Shaping a minibinder against ribosomal protein L19

A lysine sits in a loop just beyond an exposed strand of 50S ribosomal protein L19 from Alloprevotella, offering a binder both a positive charge and a backbone to hydrogen-bond with. The strand and a neighbouring, largely nonpolar surface make up the rest of the site. All structures and outcomes described here are computed, and none has been measured.

The target sequence is: MKRLLLMCFLVLGSFRAYAQLCVIDGVLIPDSLLRVSVDEMRSDSAKLIVAKRLGFLSPFAIDTIRIFPKGKMQTFCREPADIILIQTNTLAQLQWVVNGKLKNPKKRLTIIDYKLSPTCLEAALPRGVKPKKIVSVQVLIPKAYTIRPEARPTIVIEMKK

The starting minibinder, 63 residues long, is: ERERFQRVEVDDDDDDRRRRNAFRVRIIDSPDYLMVRVTPAPGSNASAAQALRALPQVVQQQQ

Modelled complex:
Amino acid sequence: MKRLLLMCFLVLGSFRAYAQLCVIDGVLIPDSLLRVSVDEMRSDSAKLIVAKRLGFLSPFAIDTIRIFPKGKMQTFCREPADIILIQTNTLAQLQWVVNGKLKNPKKRLTIIDYKLSPTCLEAALPRGVKPKKIVSVQVLIPKAYTIRPEARPTIVIEMKK
Amino acid sequence: ERERFQRVEVDDDDDDRRRRNAFRVRIIDSPDYLMVRVTPAPGSNASAAQALRALPQVVQQQQ
């Protein structure tokens, strides 16, 4: 018990020393999912690096990368950290195909929403999709080296007639 | 870049002691795309709607 409390204290103390915050479309991304540096994000390969390390996003889906290094923004009362802001475009949005036909979802979700909040897909199901009639569910996720610049992550649903 | 079939259990039962739902998974992992397909396993009480909740777990296991 004393060792567990000491470990929690050390972890909490070191948490304030994190050098970087990565935010995609306004969502803070845990280091276990994406870890990059300011120097990498300043390079001409930044979008490819992000896509490769995420593993579920095409570089064509990345619109902008903005970098706010610690110490260049003047001091404020908040803890200093490098801040990396990433915005995606419509190529990060899930497409929905039901029985071979493209359908509009009830909610527009990105592949990042899907990876971070897996229960969100049910609320986005297109109209006319009846859960009891679903036979199979499939996802197609473009990789970083996709040869199709317009490729989008796609949810494919097969239903009984 | 191979087809794989695996069983994935997703805890979607309110009863703590009941059997978990089981799913059949097909995976095609290519340089261009990852494709993951989930269906209820034969003999399982899992609904195909519950397969929608299983997809992110299976995708995470492939990365």

The binder's third strand pairs with the target strand, with binder L34, V36 and V38 making backbone hydrogen bonds to target I141, V139 and V137. Binder D29 forms a salt bridge with the lysine, K143, while binder D32 bonds to its backbone and to target T146 and I147. The binder's helix lies alongside, setting L52 against target L121, E122, L125 and V137. Each variant is made from, and compared with, the best design so far, called the reference. Edits always refer to binder residues.

The first variant, Y33→A, outperforms the starting design in silico. The tyrosine, on the third strand, lies against target L140, P142 and A151, whereas alanine reaches only L140. Lost contact does not itself explain a gain, though the ring may crowd the end of the strand pairing. This variant becomes the reference.

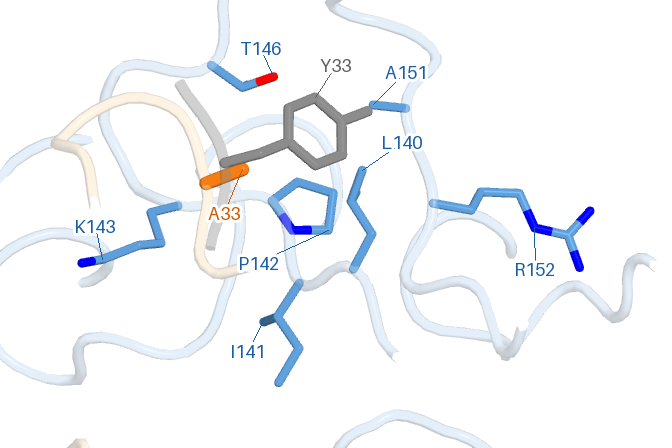
Y33→A near target L140, P142 and A151, with the old side chain gray, the new one orange and target residues blue. Only one of the repeated predictions is pictured each time, with dashes for its possible hydrogen bonds; only those that persist from model to model count as bonds in the text.

With L34→T, R37→Y and L52→N, predicted affinity decreases sharply, and the binder can no longer be placed reliably. In the reference, L34 pairs with target I141, R37 rests on target Q138, and L52 covers the patch around target L121 and L125. A polar asparagine on that patch is a plausible cause, but the strand edits may contribute.

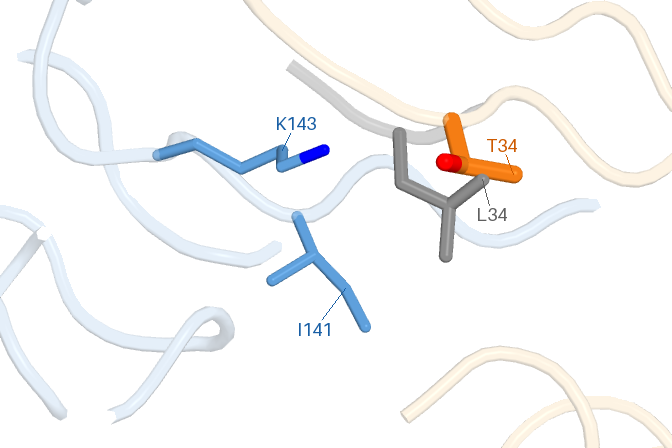
L34→T beside target I141 and K143, with the variant laid onto the reference pose.

M35→Q is predicted to be neutral. On the third strand, methionine only grazes target Q138, V139 and L140. Glutamine settles against L140 while binder A33 loses its contact there, which looks like an even exchange. The reference keeps methionine.

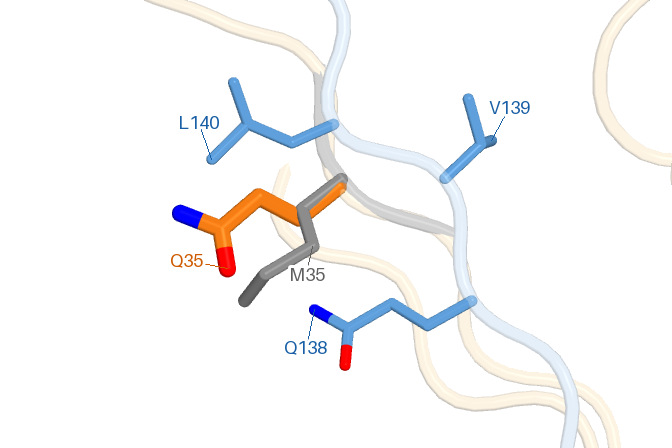
M35→Q opposite target Q138, V139 and L140.

T39→V leaves predicted affinity essentially unchanged. Both of these similarly shaped side chains sit against target S136, suggesting that the threonine hydroxyl adds little at this end of the strand. The edit is not kept.

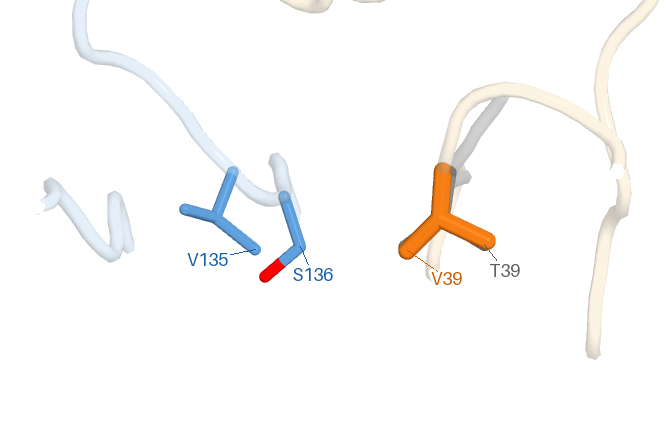
T39→V near target V135 and S136.

V59→E is predicted to be strongly deleterious. Valine, late in the binder's helix, touches target Y114, and with glutamate no dependable binding arrangement emerges. The likely reason is the cost of stripping water from a charge placed at a nonpolar contact.

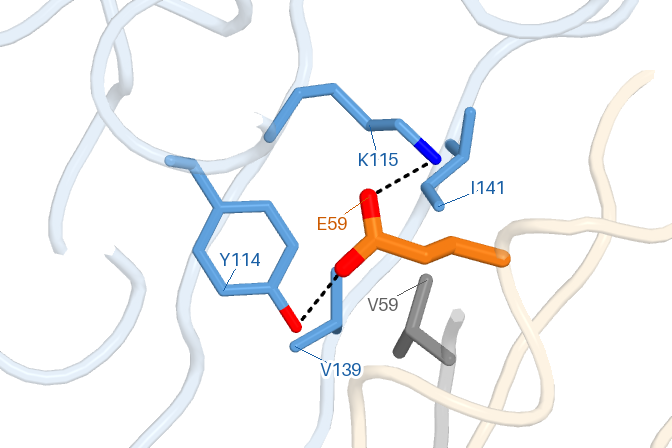
V59→E with target Y114, K115, V139 and I141.

A variant combining A48→G, A51→L and P56→A in the helix is superior by the score. Position 48 trades packing against target I134 for a backbone hydrogen bond with target P131. Leucine 51 reaches target I134 and V137, where alanine has no lasting contact. Alanine 56 retains proline's contacts with target Y114 and P118. Elsewhere, binder Q60 now meets target P118, while binder A33 and R53 stop packing against target L140 and E122, respectively. Added nonpolar burial and a more regular helix without proline could both help, but no edit can be credited separately. All three pass into the new reference.

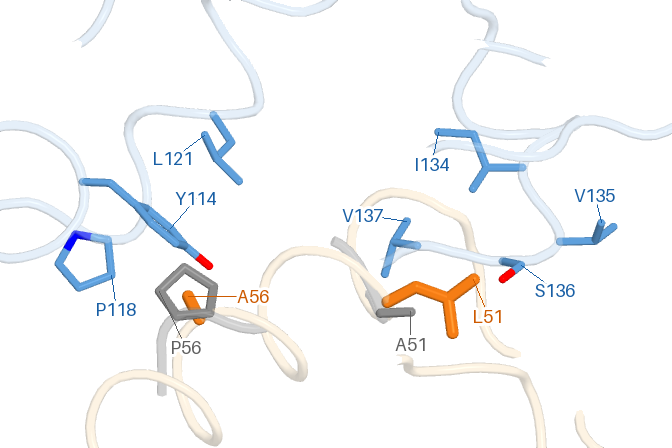
P56→A and A51→L with target Y114, P118, I134 and V137.

The variant M35→Y performs on a par with this reference in silico. Methionine now lies against target Q138 and L140, whereas tyrosine packs against Q138 and hydrogen-bonds to it. The new bond may merely replace one made with water, and methionine stays.

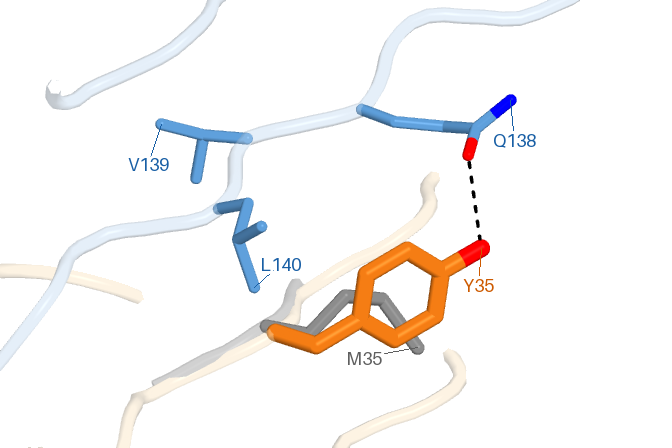
M35→Y opposite target Q138, V139 and L140.

Together, M35→A, V38→F and Q63→D underperform in silico. Alanine gives up most of the packing against target Q138 and L140. Phenylalanine keeps the backbone bond to target V137 and adds packing there, while the binder's terminal residue makes only glancing contact in either form. Helix contacts also shift: binder L55 gains target Y114 and I155, and binder V59 gains target K115, but binder A56 leaves Y114. Either the lost strand packing or displacement by the bulky ring could be responsible.

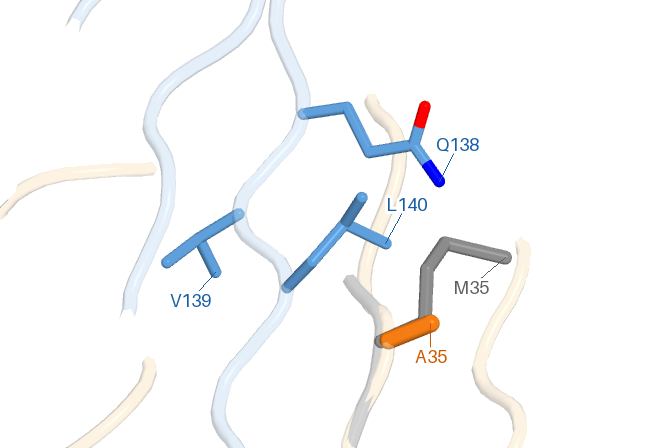
M35→A opposite target Q138, V139 and L140.

The combination of P40→A, V59→L and Q60→Y is inferior by the score. Position 40 only brushes target V135 before and after. Leucine 59 adds target V139 to its contact with Y114, and position 60 switches from target P118 to K115. Binder V38 gains packing against target V137, but binder D32 loses its bond to target T146 and binder A56 loses target Y114. Larger side chains at this end of the helix may alter how it sits, although removing the proline could also matter.

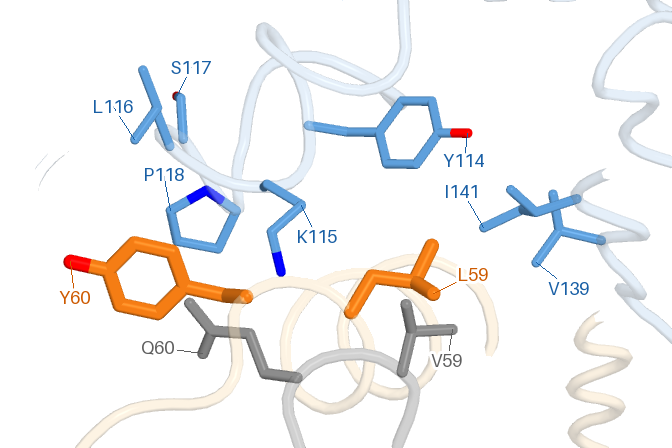
V59→L and Q60→Y among target Y114, K115, P118 and V139.

For S47→T, predicted affinity stays about level. Serine, in the loop before the helix, scarcely reaches target P131, and threonine makes no persistent contact, so little seems to be at stake. Serine is retained.

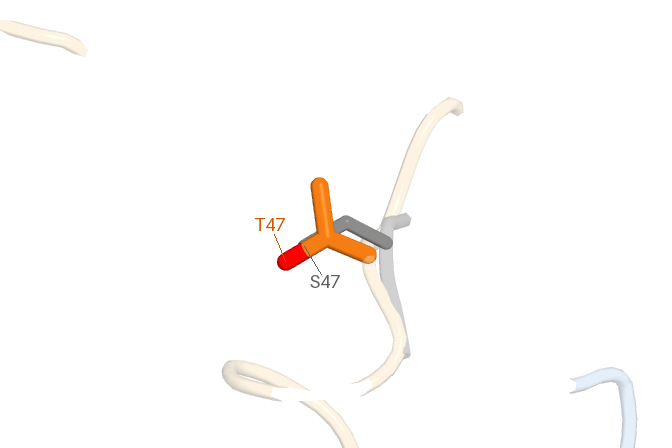
S47→T, with no target residue close enough to be drawn.

Q60→R is neutral by the score. Glutamine rests on target P118, while arginine only skims it and target K115. This helix contact therefore appears dispensable, and the reference is unchanged.

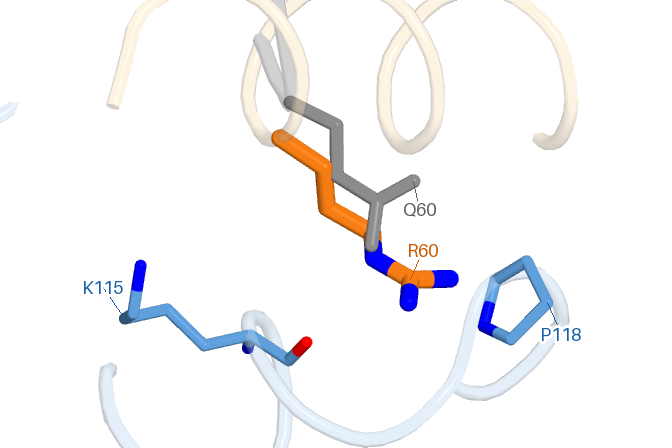
Q60→R near target K115 and P118.

The variant carrying D29→Y, M35→Y and G48→L underperforms by a wide margin in silico. The salt bridge to target K143 disappears, as do hydrogen bonds from binder S30, P31 and D32 to target K143, Y145 and T146. Leucine 48 replaces glycine's backbone bond with packing against target E122, L125 and P131. Tyrosine 35 keeps target L140, now also touched by binder A33, but loses Q138. Since M35→Y alone is neutral, suspicion falls on the loosened hold on the target loop, the bulk at the start of the helix, or both.

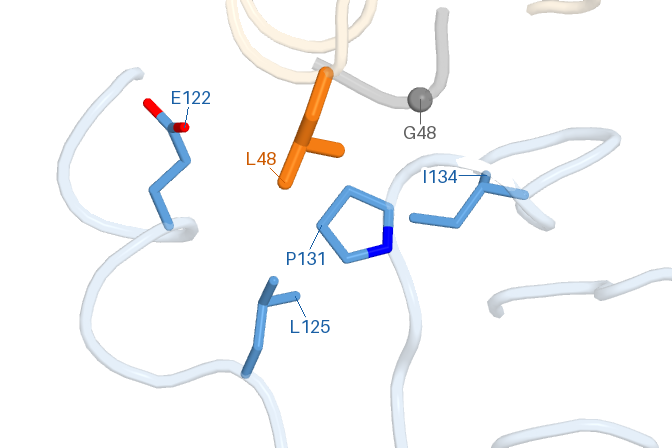
G48→L with target E122, L125, P131 and I134.

When D32→V, V36→Y and A49→S are combined, predicted affinity decreases. Valine 32 keeps the backbone bond to target K143 but lacks the carboxylate to bond with target T146 and I147. Tyrosine 36 stays paired with target V139 and packs against it. Position 49, formerly just grazing target E122, bonds to the backbone of target P131 and touches K132. Other contacts rearrange, with binder L55 and A56 losing target V137 and Y114. The new contacts apparently fail to repay these losses, though the edits cannot be separated.

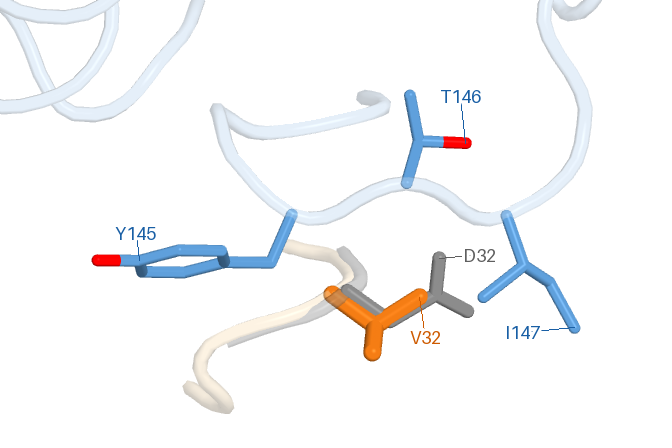
D32→V beside target Y145, T146 and I147.

A49→R makes no appreciable difference to predicted affinity. Unlike alanine, arginine reaches well out from the helix to pack against target E122 and form a salt bridge, while binder L52 loses its contact with E122. A surface ion pair often yields little once competition from water is counted, which may be the case here. Alanine remains.

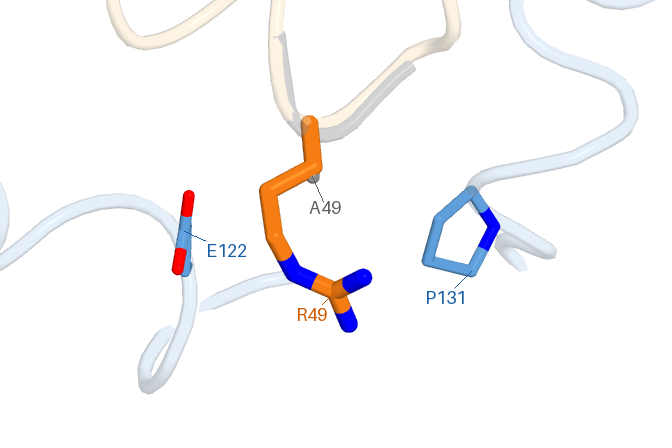
A49→R near target E122 and P131.

The set D29→Q, V36→Q and L52→H is far inferior by the score, and yields no trustworthy model of the complex. It removes the charge that pairs with target K143, puts a polar side chain opposite target V139, and replaces the leucine facing target L121 and L125. Both variants with a more polar residue at position 52 thus lose a defined pose, which suggests a need for nonpolar packing there without isolating it.

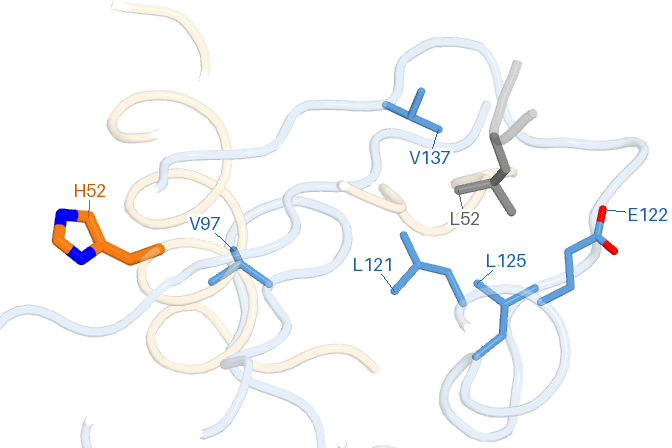
L52→H among target L121, E122, L125 and V137, with the variant laid onto the reference pose.

R37→K, L55→K and Q63→A are jointly predicted to be highly deleterious. Lysine 37 preserves the contact with target Q138, and position 63 loses only a faint touch on target L33. Leucine 55 lies across target V137, Q138 and V139, and its replacement still meets both valines. Bringing a charge against those nonpolar side chains is the most likely source of the penalty.

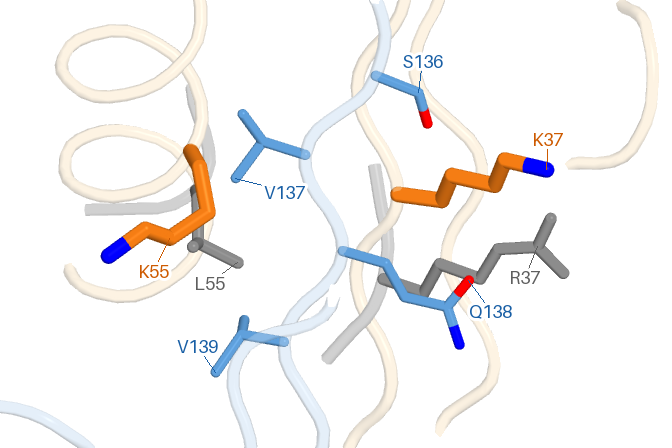
L55→K and R37→K along target S136 to V139, with the old binder laid onto the new pose.

With F5→E, the design roughly matches the reference in silico. Neither residue, on the binder's first strand, holds a contact with the target, which probably explains why so large a chemical change is tolerated. The edit is not adopted.

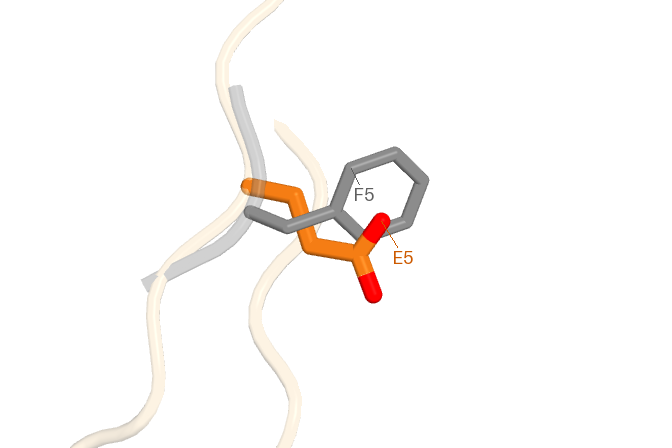
F5→E, with no target residue near enough to be drawn.

The best design overall carries Y33→A, A48→G, A51→L and P56→A. It far outperforms the starting design in silico, and its interface is modelled with confidence.

Its sequence is: ERERFQRVEVDDDDDDRRRRNAFRVRIIDSPDALMVRVTPAPGSNASGAQLLRALAQVVQQQQ

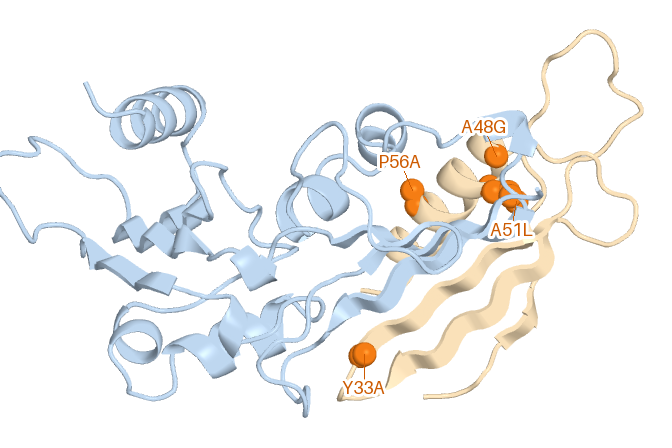
The whole final complex, with the target pale blue, the binder pale orange and side chains that differ from the start as orange spheres.

The predictions favor a binder that pairs backbone to backbone with target V137, V139 and I141 through positions 38, 36 and 34, and grips the target loop from K143 to I147 through positions 29 to 32. The favored design has aspartates at 29 and 32, followed by alanine in preference to tyrosine at 33. Its helix supplies the nonpolar contact: leucines at 51, 52 and 55 cover the surface formed by target L121, L125, I134, V137 and V139, while the smaller A56 and V59 meet target Y114, and G48 lies close to target P131.

The predictions disfavor glutamate at binder position 59. Less directly, because the evidence comes from combined edits, they argue against polar or charged residues at 52 and 55, loss of either aspartate, and added bulk at 36, 38 or 48. Positions 5, 35, 39, 47, 49 and 60 tolerate the single edits tried, but an extra hydrogen bond or salt bridge among them brings no predicted gain.